# Fitting a nanobody to a charged and nonpolar face of arsenate reductase

This site on arsenate reductase poses a mixed chemical problem. Lysine, arginine and glutamate side chains lie beside a helical patch of alanines and leucines, so a binder has to accommodate both groups that hold on to water and groups that readily shed it. The binder here is a nanobody, with three variable loops (CDR1, CDR2 and CDR3) on a supporting framework.

Target sequence: MGEYVLYHNPRCSKSRAALALLQARGIEPRVVQYLDTPPDAATLHHVVAALGKPARALLRTGEEEYAALGLADPGLDDARVIAAMAAHPRLIERPILVRGERAVIGRPPERVLELLDRVD

Starting nanobody: EVQLVESGGGLVQPGGSLTLSCAASGFTISNYDMAWYRQAPGKKRELVAFISISGRTVYMDSVKGRFTISRDNAKNSVYLQMNSLRAEDTAVYYCAAFPNDDDDDSWGQGTLVTVSS

Predicted complex (target, then binder):
Amino acid sequence: MGEYVLYHNPRCSKSRAALALLQARGIEPRVVQYLDTPPDAATLHHVVAALGKPARALLRTGEEEYAALGLADPGLDDARVIAAMAAHPRLIERPILVRGERAVIGRPPERVLELLDRVD
Amino acid sequence: EVQLVESGGGLVQPGGSLTLSCAASGFTISNYDMAWYRQAPGKKRELVAFISISGRTVYMDSVKGRFTISRDNAKNSVYLQMNSLRAEDTAVYYCAAFPNDDDDDSWGQGTLVTVSS
Repeated sequence: MGEYVLYHNPRCSKSRAALALLQARGIEPRVVQYLDTPPDAATLHHVVAALGKPARALLRTGEEEYAALGLADPGLDDARVIAAMAAHPRLIERPILVRGERAVIGRPPERVLELLDRVD
Repeated sequence: EVQLVESGGGLVQPGGSLTLSCAASGFTISNYDMAWYRQAPGKKRELVAFISISGRTVYMDSVKGRFTISRDNAKNSVYLQMNSLRAEDTAVYYCAAFPNDDDDDSWGQGTLVTVSS
């Protein structure tokens, strides 16, 4: 069984719901409060690869930094987007559950259950 | 004011059934994920059943197949049907509402369920 890592913001209700759902299924993930302990660029590259989506799928477009850094530009490659998220962790969408080479964004929160071995 | 009020708890024999109700006031549950939690003496509060805004349900493993959560948005209420009750189901049961962007969850005062012969 691979380790579960949850990128978590305890002030976010969807993040709290995702943690509670995992715990209801007997999973105690390693919790990373990414605003306090920001993931570095290497970690974010892994998360993006595990999601199987472009890095911009992790961007919170409502944050001031999104506009200020011009992140709407479709010409930005993943490396630039990841660098922005590493430097400005408020840009990172939450919750994210990572298990080995797989990851999901828990929106809606119950999506985190997709990474479990048994869905029932 | 925002309130969740649980009712329907009581003493029941093993194998019995109870229906818990949670009536919300001061807000409309239609835009909230809702849940039932329980806390047994000396134990952590744990999620028992979850129902999303869209009606998707999730249950803790030990209650799956025995408990059913439902919501009635027109009555602004959430229910927990508990069947085949066991001694380990003894706990105070709490209704919870998960606000969208608000940091504070809403909680009821709890209703006691005791499963004992």

Nothing here is measured: both the structures and the effects on binding are computed predictions. Each round makes one replacement in the working design, meaning the best variant so far, and compares the two.

## The CDR3 and CDR1 loops

In the starting nanobody, F98 of CDR3 rests against target A17. Is predicted binding worse or better with F98Y?

Better, and Y98 enters the working design. The tyrosine ring rests on target A17 just as phenylalanine does. Its hydroxyl may suit the polar surroundings, but the contacts alone do not explain the gain.

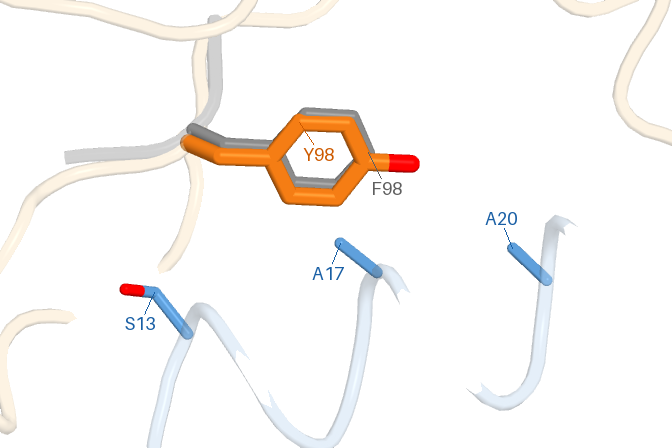
Binder replacement F98Y beside target S13, A17 and A20, with the old side chain in gray, the new one in orange and target residues in blue. Here and below, any dashes link polar atoms that lie close in one sampled model; only those that persist from model to model count as bonds in the text.

Binder D102, also in CDR3, forms a salt bridge, a pairing of opposite charges, with target R94. True or false: D102E changes predicted binding very little?

True, so the working design keeps D102. Glutamate holds the same bridge and also lies against target R11. The charge is conserved, and the extra reach apparently adds little.

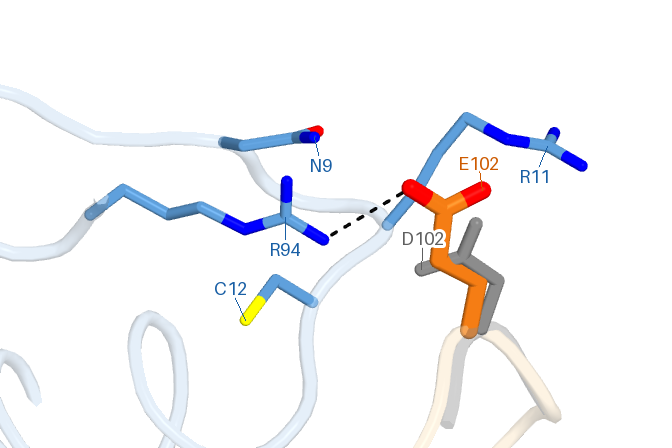
Binder replacement D102E with target N9, R11, C12 and R94.

In CDR1, binder D33 makes a salt bridge with target K14. What would you expect from D33M?

Expect stronger binding, probably, and M33 is carried forward. Methionine packs against target K14, A17 and P109, while binder M60 loses touch with target A24. An exposed salt bridge often yields little because both partners must give up water, so covering nonpolar surface may be the better trade here.

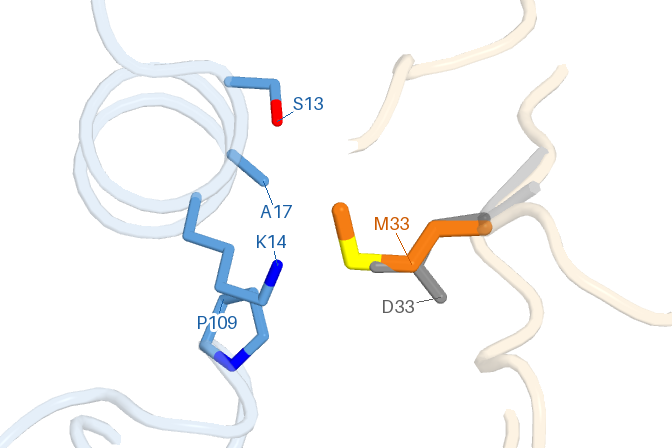
Binder replacement D33M with target S13, K14, A17 and P109.

Binder D102 now lies against target R11 as well as pairing with R94. How does D102W affect recognition of the target?

Predicted recognition suffers greatly, and D102 stays. The variant cannot be placed on the target with confidence, so there are no new contacts to read. A plausible cause is that tryptophan removes the charge and pushes a bulky ring into an arginine-lined spot.

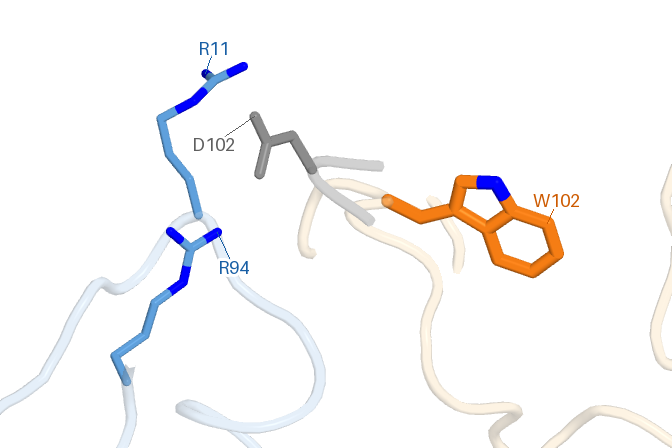
Binder replacement D102W, with the variant laid onto the earlier design's pose, beside target R11 and R94.

With M33 in place, binder D102 still meets target R11 and R94. Is predicted binding worse or better with D102E in this setting?

Neither; it is about unchanged, and the working design keeps aspartate. Glutamate reproduces both the packing on target R11 and the bridge to R94, which suggests that either acid serves.

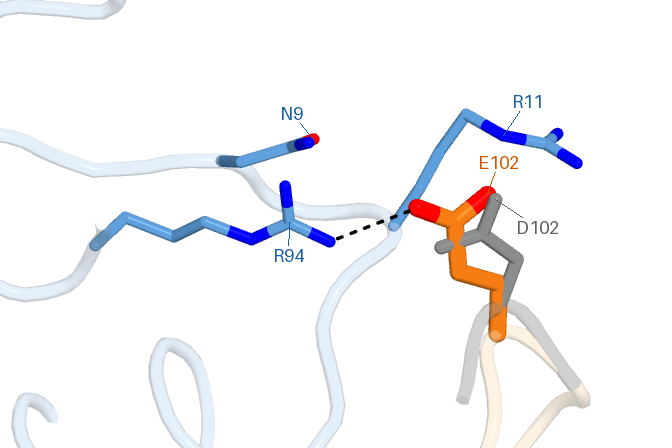
Binder replacement D102E with target N9, R11 and R94.

Binder N100 in CDR3 makes a hydrogen bond to target K14. True or false: N100A makes little difference to predicted binding?

False; predicted binding improves, and A100 joins the working design. Alanine only grazes target K14, and the nanobody shifts its seat. Binder Y37 now meets target A20, binder F50 reaches target E110, and binder D61 forms a hydrogen bond with target A24, backbone to backbone. Binder K64 moves away from the like charge of target R25, while binder P99 gives up its contacts with target S13.

The asparagine may have been holding the binder in a less favorable position. If so, losing a local hydrogen bond buys a better fit elsewhere.

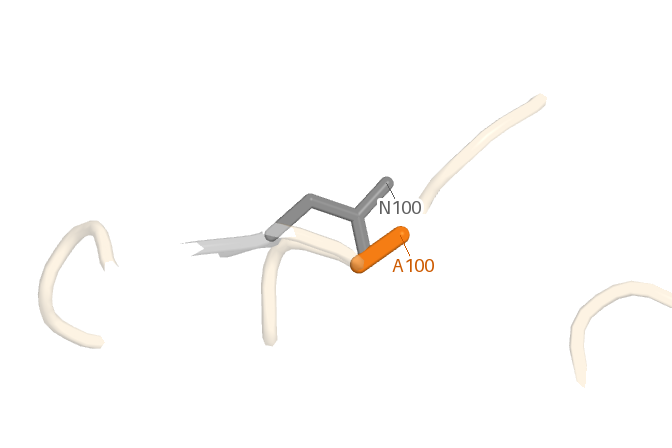
Binder replacement N100A, with the old binder laid onto the new pose and no target residue near enough to draw.

## CDR2 and CDR1 near target L21, P109 and E110

Binder F50 in CDR2 lies against target L21 and E110. What would you expect if F50P were applied?

Expect much weaker binding, and F50 is retained. No reliable arrangement of the complex emerges. Proline removes the broad ring and also restricts the backbone, so it may damage both the packing and the local fold.

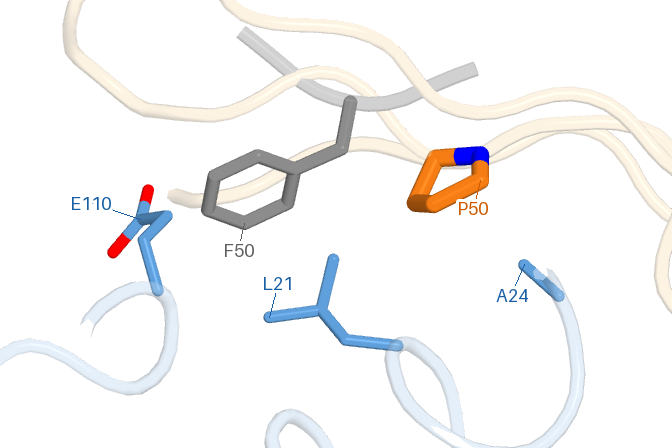
Binder replacement F50P with target L21, A24 and E110.

In the shifted pose, binder M33 rests on target P109. What does M33E do to recognition?

Modelled recognition suffers, so M33 stays. Glutamate still touches target P109 and forms a salt bridge with K14, but it sits near the negative charge of target E110. In CDR3, binder Y98, D101 and D102 lose their respective contacts with target S13, K14 and R60. In the framework, M60 and K64 gain some packing, though K64 also nears the like charge of target R118.

Both acids tried at position 33 pair with target K14, and both rank below methionine. The likely lesson is that this spot prefers an uncharged, nonpolar side chain.

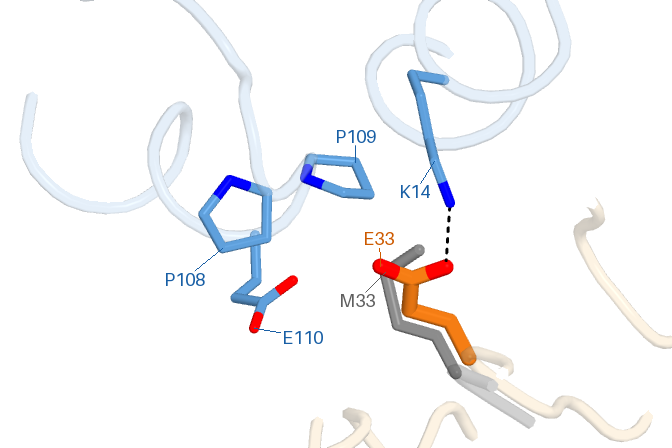
Binder replacement M33E with target K14, P108, P109 and E110.

## Aromatic side chains against the target helices

Binder Y98 now touches target S13 as well as A17. Is predicted binding worse or better with Y98F?

Far worse, and tyrosine is kept. Phenylalanine holds on to target A17 but no longer reaches S13, while binder K64 picks up a contact with target D120. The two side chains differ only by a hydroxyl, which probably helps seat the ring against this end of the helix.

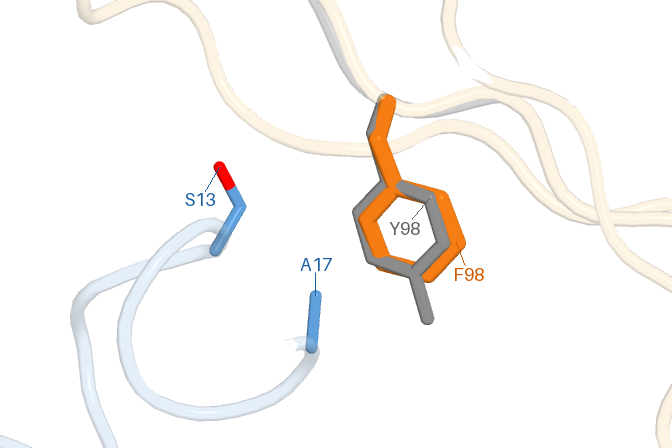
Binder replacement Y98F with target S13 and A17.

The ring of binder F50 spans target L21 and E110. True or false: F50V leaves predicted binding much as it is?

False; predicted binding deteriorates sharply, and F50 remains. The variant has no trustworthy placement on the target. Valine is nonpolar but short, so this result and the one for proline suggest that the position needs the reach and flat surface of the ring.

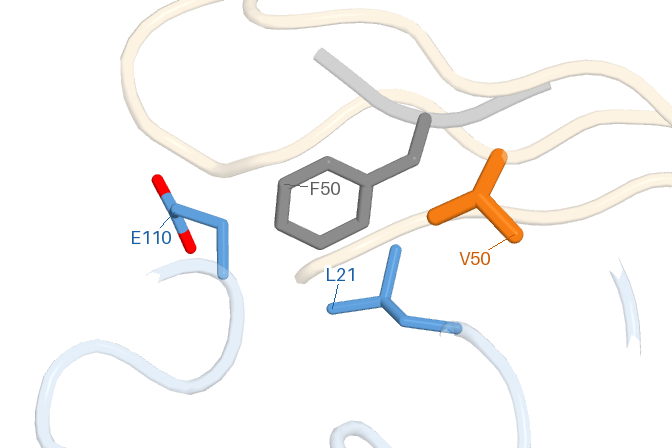
Binder replacement F50V with target L21 and E110.

Binder Y98 sits against target S13 and A17. What would you expect from Y98W?

Expect far weaker binding, so the working design keeps Y98. Tryptophan lies on target A17 and A20, leaves S13, and moves the nanobody. New contacts appear, including a salt bridge from binder R56 to target E110, but those that binder Y37, F50 and D61 gained with N100A disappear. The larger ring seems to push the binder out of its better seat.

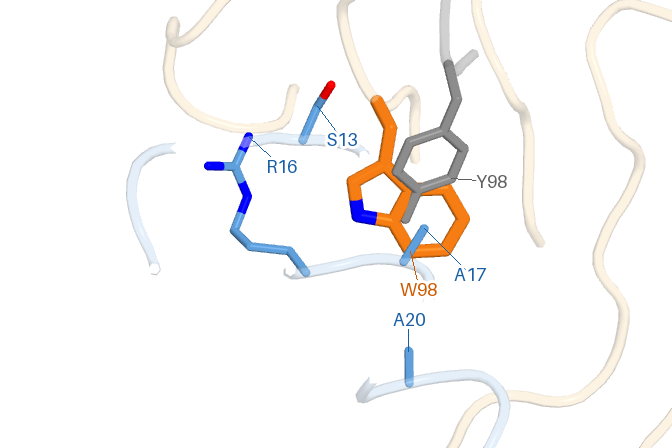
Binder replacement Y98W with target S13, R16, A17 and A20.

Starting again from binder Y98 on target S13 and A17, how does Y98A affect recognition?

Predicted recognition suffers badly, and Y98 stays. The model finds no convincing way to dock the variant. A methyl group presumably leaves empty most of the space that the ring fills.

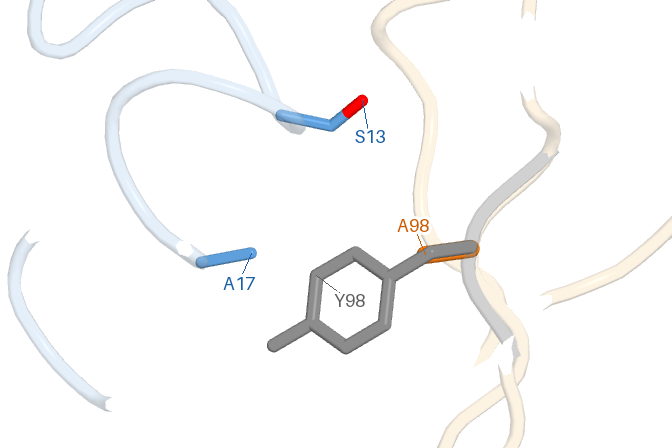
Binder replacement Y98A, with the variant laid onto the earlier design's pose, beside target S13 and A17.

## CDR3 along target S13, K14 and R16

Binder A100 scarcely reaches target K14. Is predicted binding worse or better with A100Q?

Neither, so alanine remains in the working design. Glutamine also makes only glancing contact with target K14. Since a longer side chain does about as well, the earlier gain probably comes from removing asparagine and its particular interaction rather than from alanine's small size.

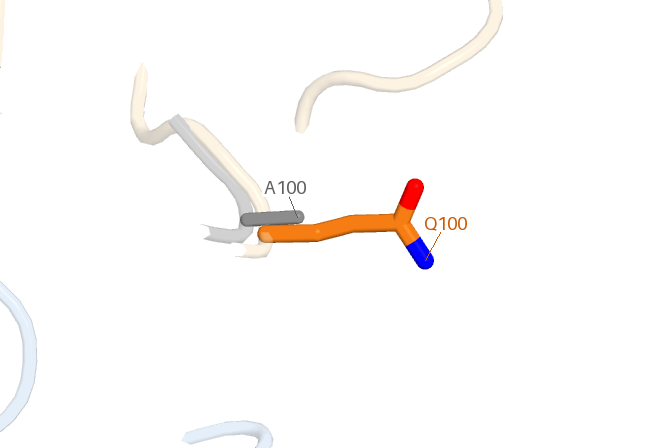
Binder replacement A100Q, with no target residue near enough to draw.

Binder D105 lies against target S13 and forms a salt bridge with R16. True or false: D105G has little effect on predicted binding?

False; computed binding deteriorates greatly, and D105 is kept. Glycine hardly meets either target residue. Binder D103 also loses its backbone hydrogen bond with target K14, although binder M60 regains target A24. Beyond removing a charge pair, glycine may loosen the loop that positions the neighboring residues.

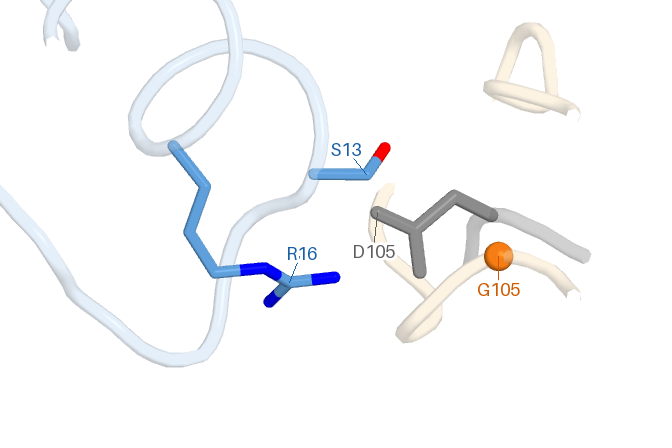
Binder replacement D105G with target S13 and R16.

Next door, binder D104 also pairs with target R16. What would you expect if D104L were made?

Expect much weaker binding, and D104 stays. Leucine only brushes target R16, and binder Y98, D101 and D102 lose their respective contacts with target S13, K14 and R60. A new backbone hydrogen bond between binder D103 and target R16, along with some framework packing, does not make up for this. The aspartate probably anchors the loop as well as matching the arginine's charge.

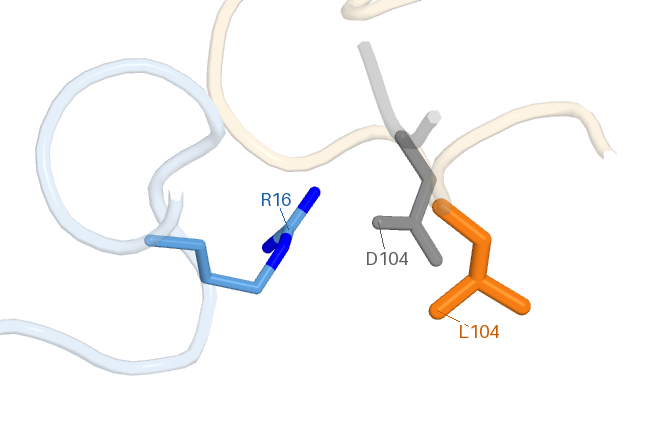
Binder replacement D104L beside target R16, with the old binder laid onto the new pose.

Binder P99 makes a backbone hydrogen bond with target K14. What effect does P99N have on recognition?

Recognition is predicted to suffer severely, so proline is retained. The backbone bond switches to target S13 and the pose shifts. Binder Y59, M60 and K64 gain contacts, but binder Y37, Y98 and D101 lose theirs with target A20, S13 and K14, respectively. Proline's rigidity likely holds CDR3 in a shape that suits this surface.

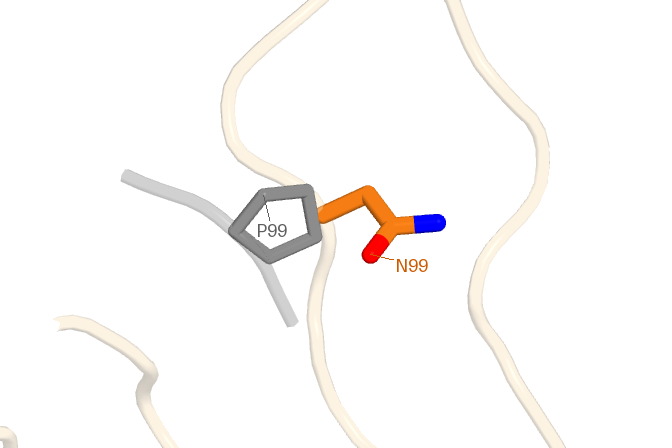
Binder replacement P99N, with the old binder laid onto the new pose and no target residue near enough to draw.

## The whole interface

The best design overall carries D33M, F98Y and N100A. Its predicted binding is far better than that of the starting nanobody, and its interface is modelled with confidence.

Final nanobody: EVQLVESGGGLVQPGGSLTLSCAASGFTISNYMMAWYRQAPGKKRELVAFISISGRTVYMDSVKGRFTISRDNAKNSVYLQMNSLRAEDTAVYYCAAYPADDDDDSWGQGTLVTVSS

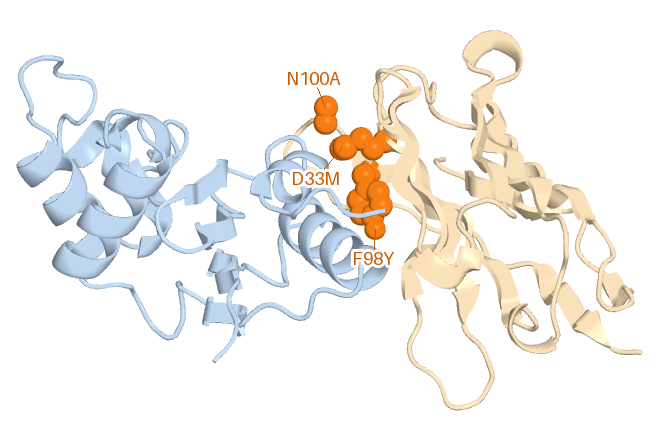
The whole final complex, with the target in pale blue, the binder in pale orange and the side chains that differ from the start as orange spheres.

The predictions favor a binder that covers the target's nonpolar surface with nonpolar side chains. Binder Y37, L47, F50 and V58 together lie over target A20, L21, A24 and L113, with binder D61 pairing with target R25 alongside. Of these binder positions only 50 is varied, and phenylalanine far outranks valine or proline. Position 98 favors tyrosine against target S13 and A17 over phenylalanine, tryptophan or alanine. Position 33 favors methionine on target P109 over either acid.

Along the target's positive charges, the predictions favor an acidic CDR3 with proline at position 99. Binder D104 and D105 pair with target R16, and binder D102 pairs with target R60 and R107 in the final pose. Binder P99, D101 and D103 add backbone hydrogen bonds around target S13 and K14. There is some freedom at position 102, where glutamate matches aspartate in the earlier pose, and at 100, where alanine or glutamine serves.

The predictions argue against removing the acids that face target R16, putting a bulky ring at 102, or placing asparagine at 99 or 100. They also caution against prizing a salt bridge or hydrogen bond for its own sake: at binder positions 33 and 100, the favored side chains make no such bond with target K14.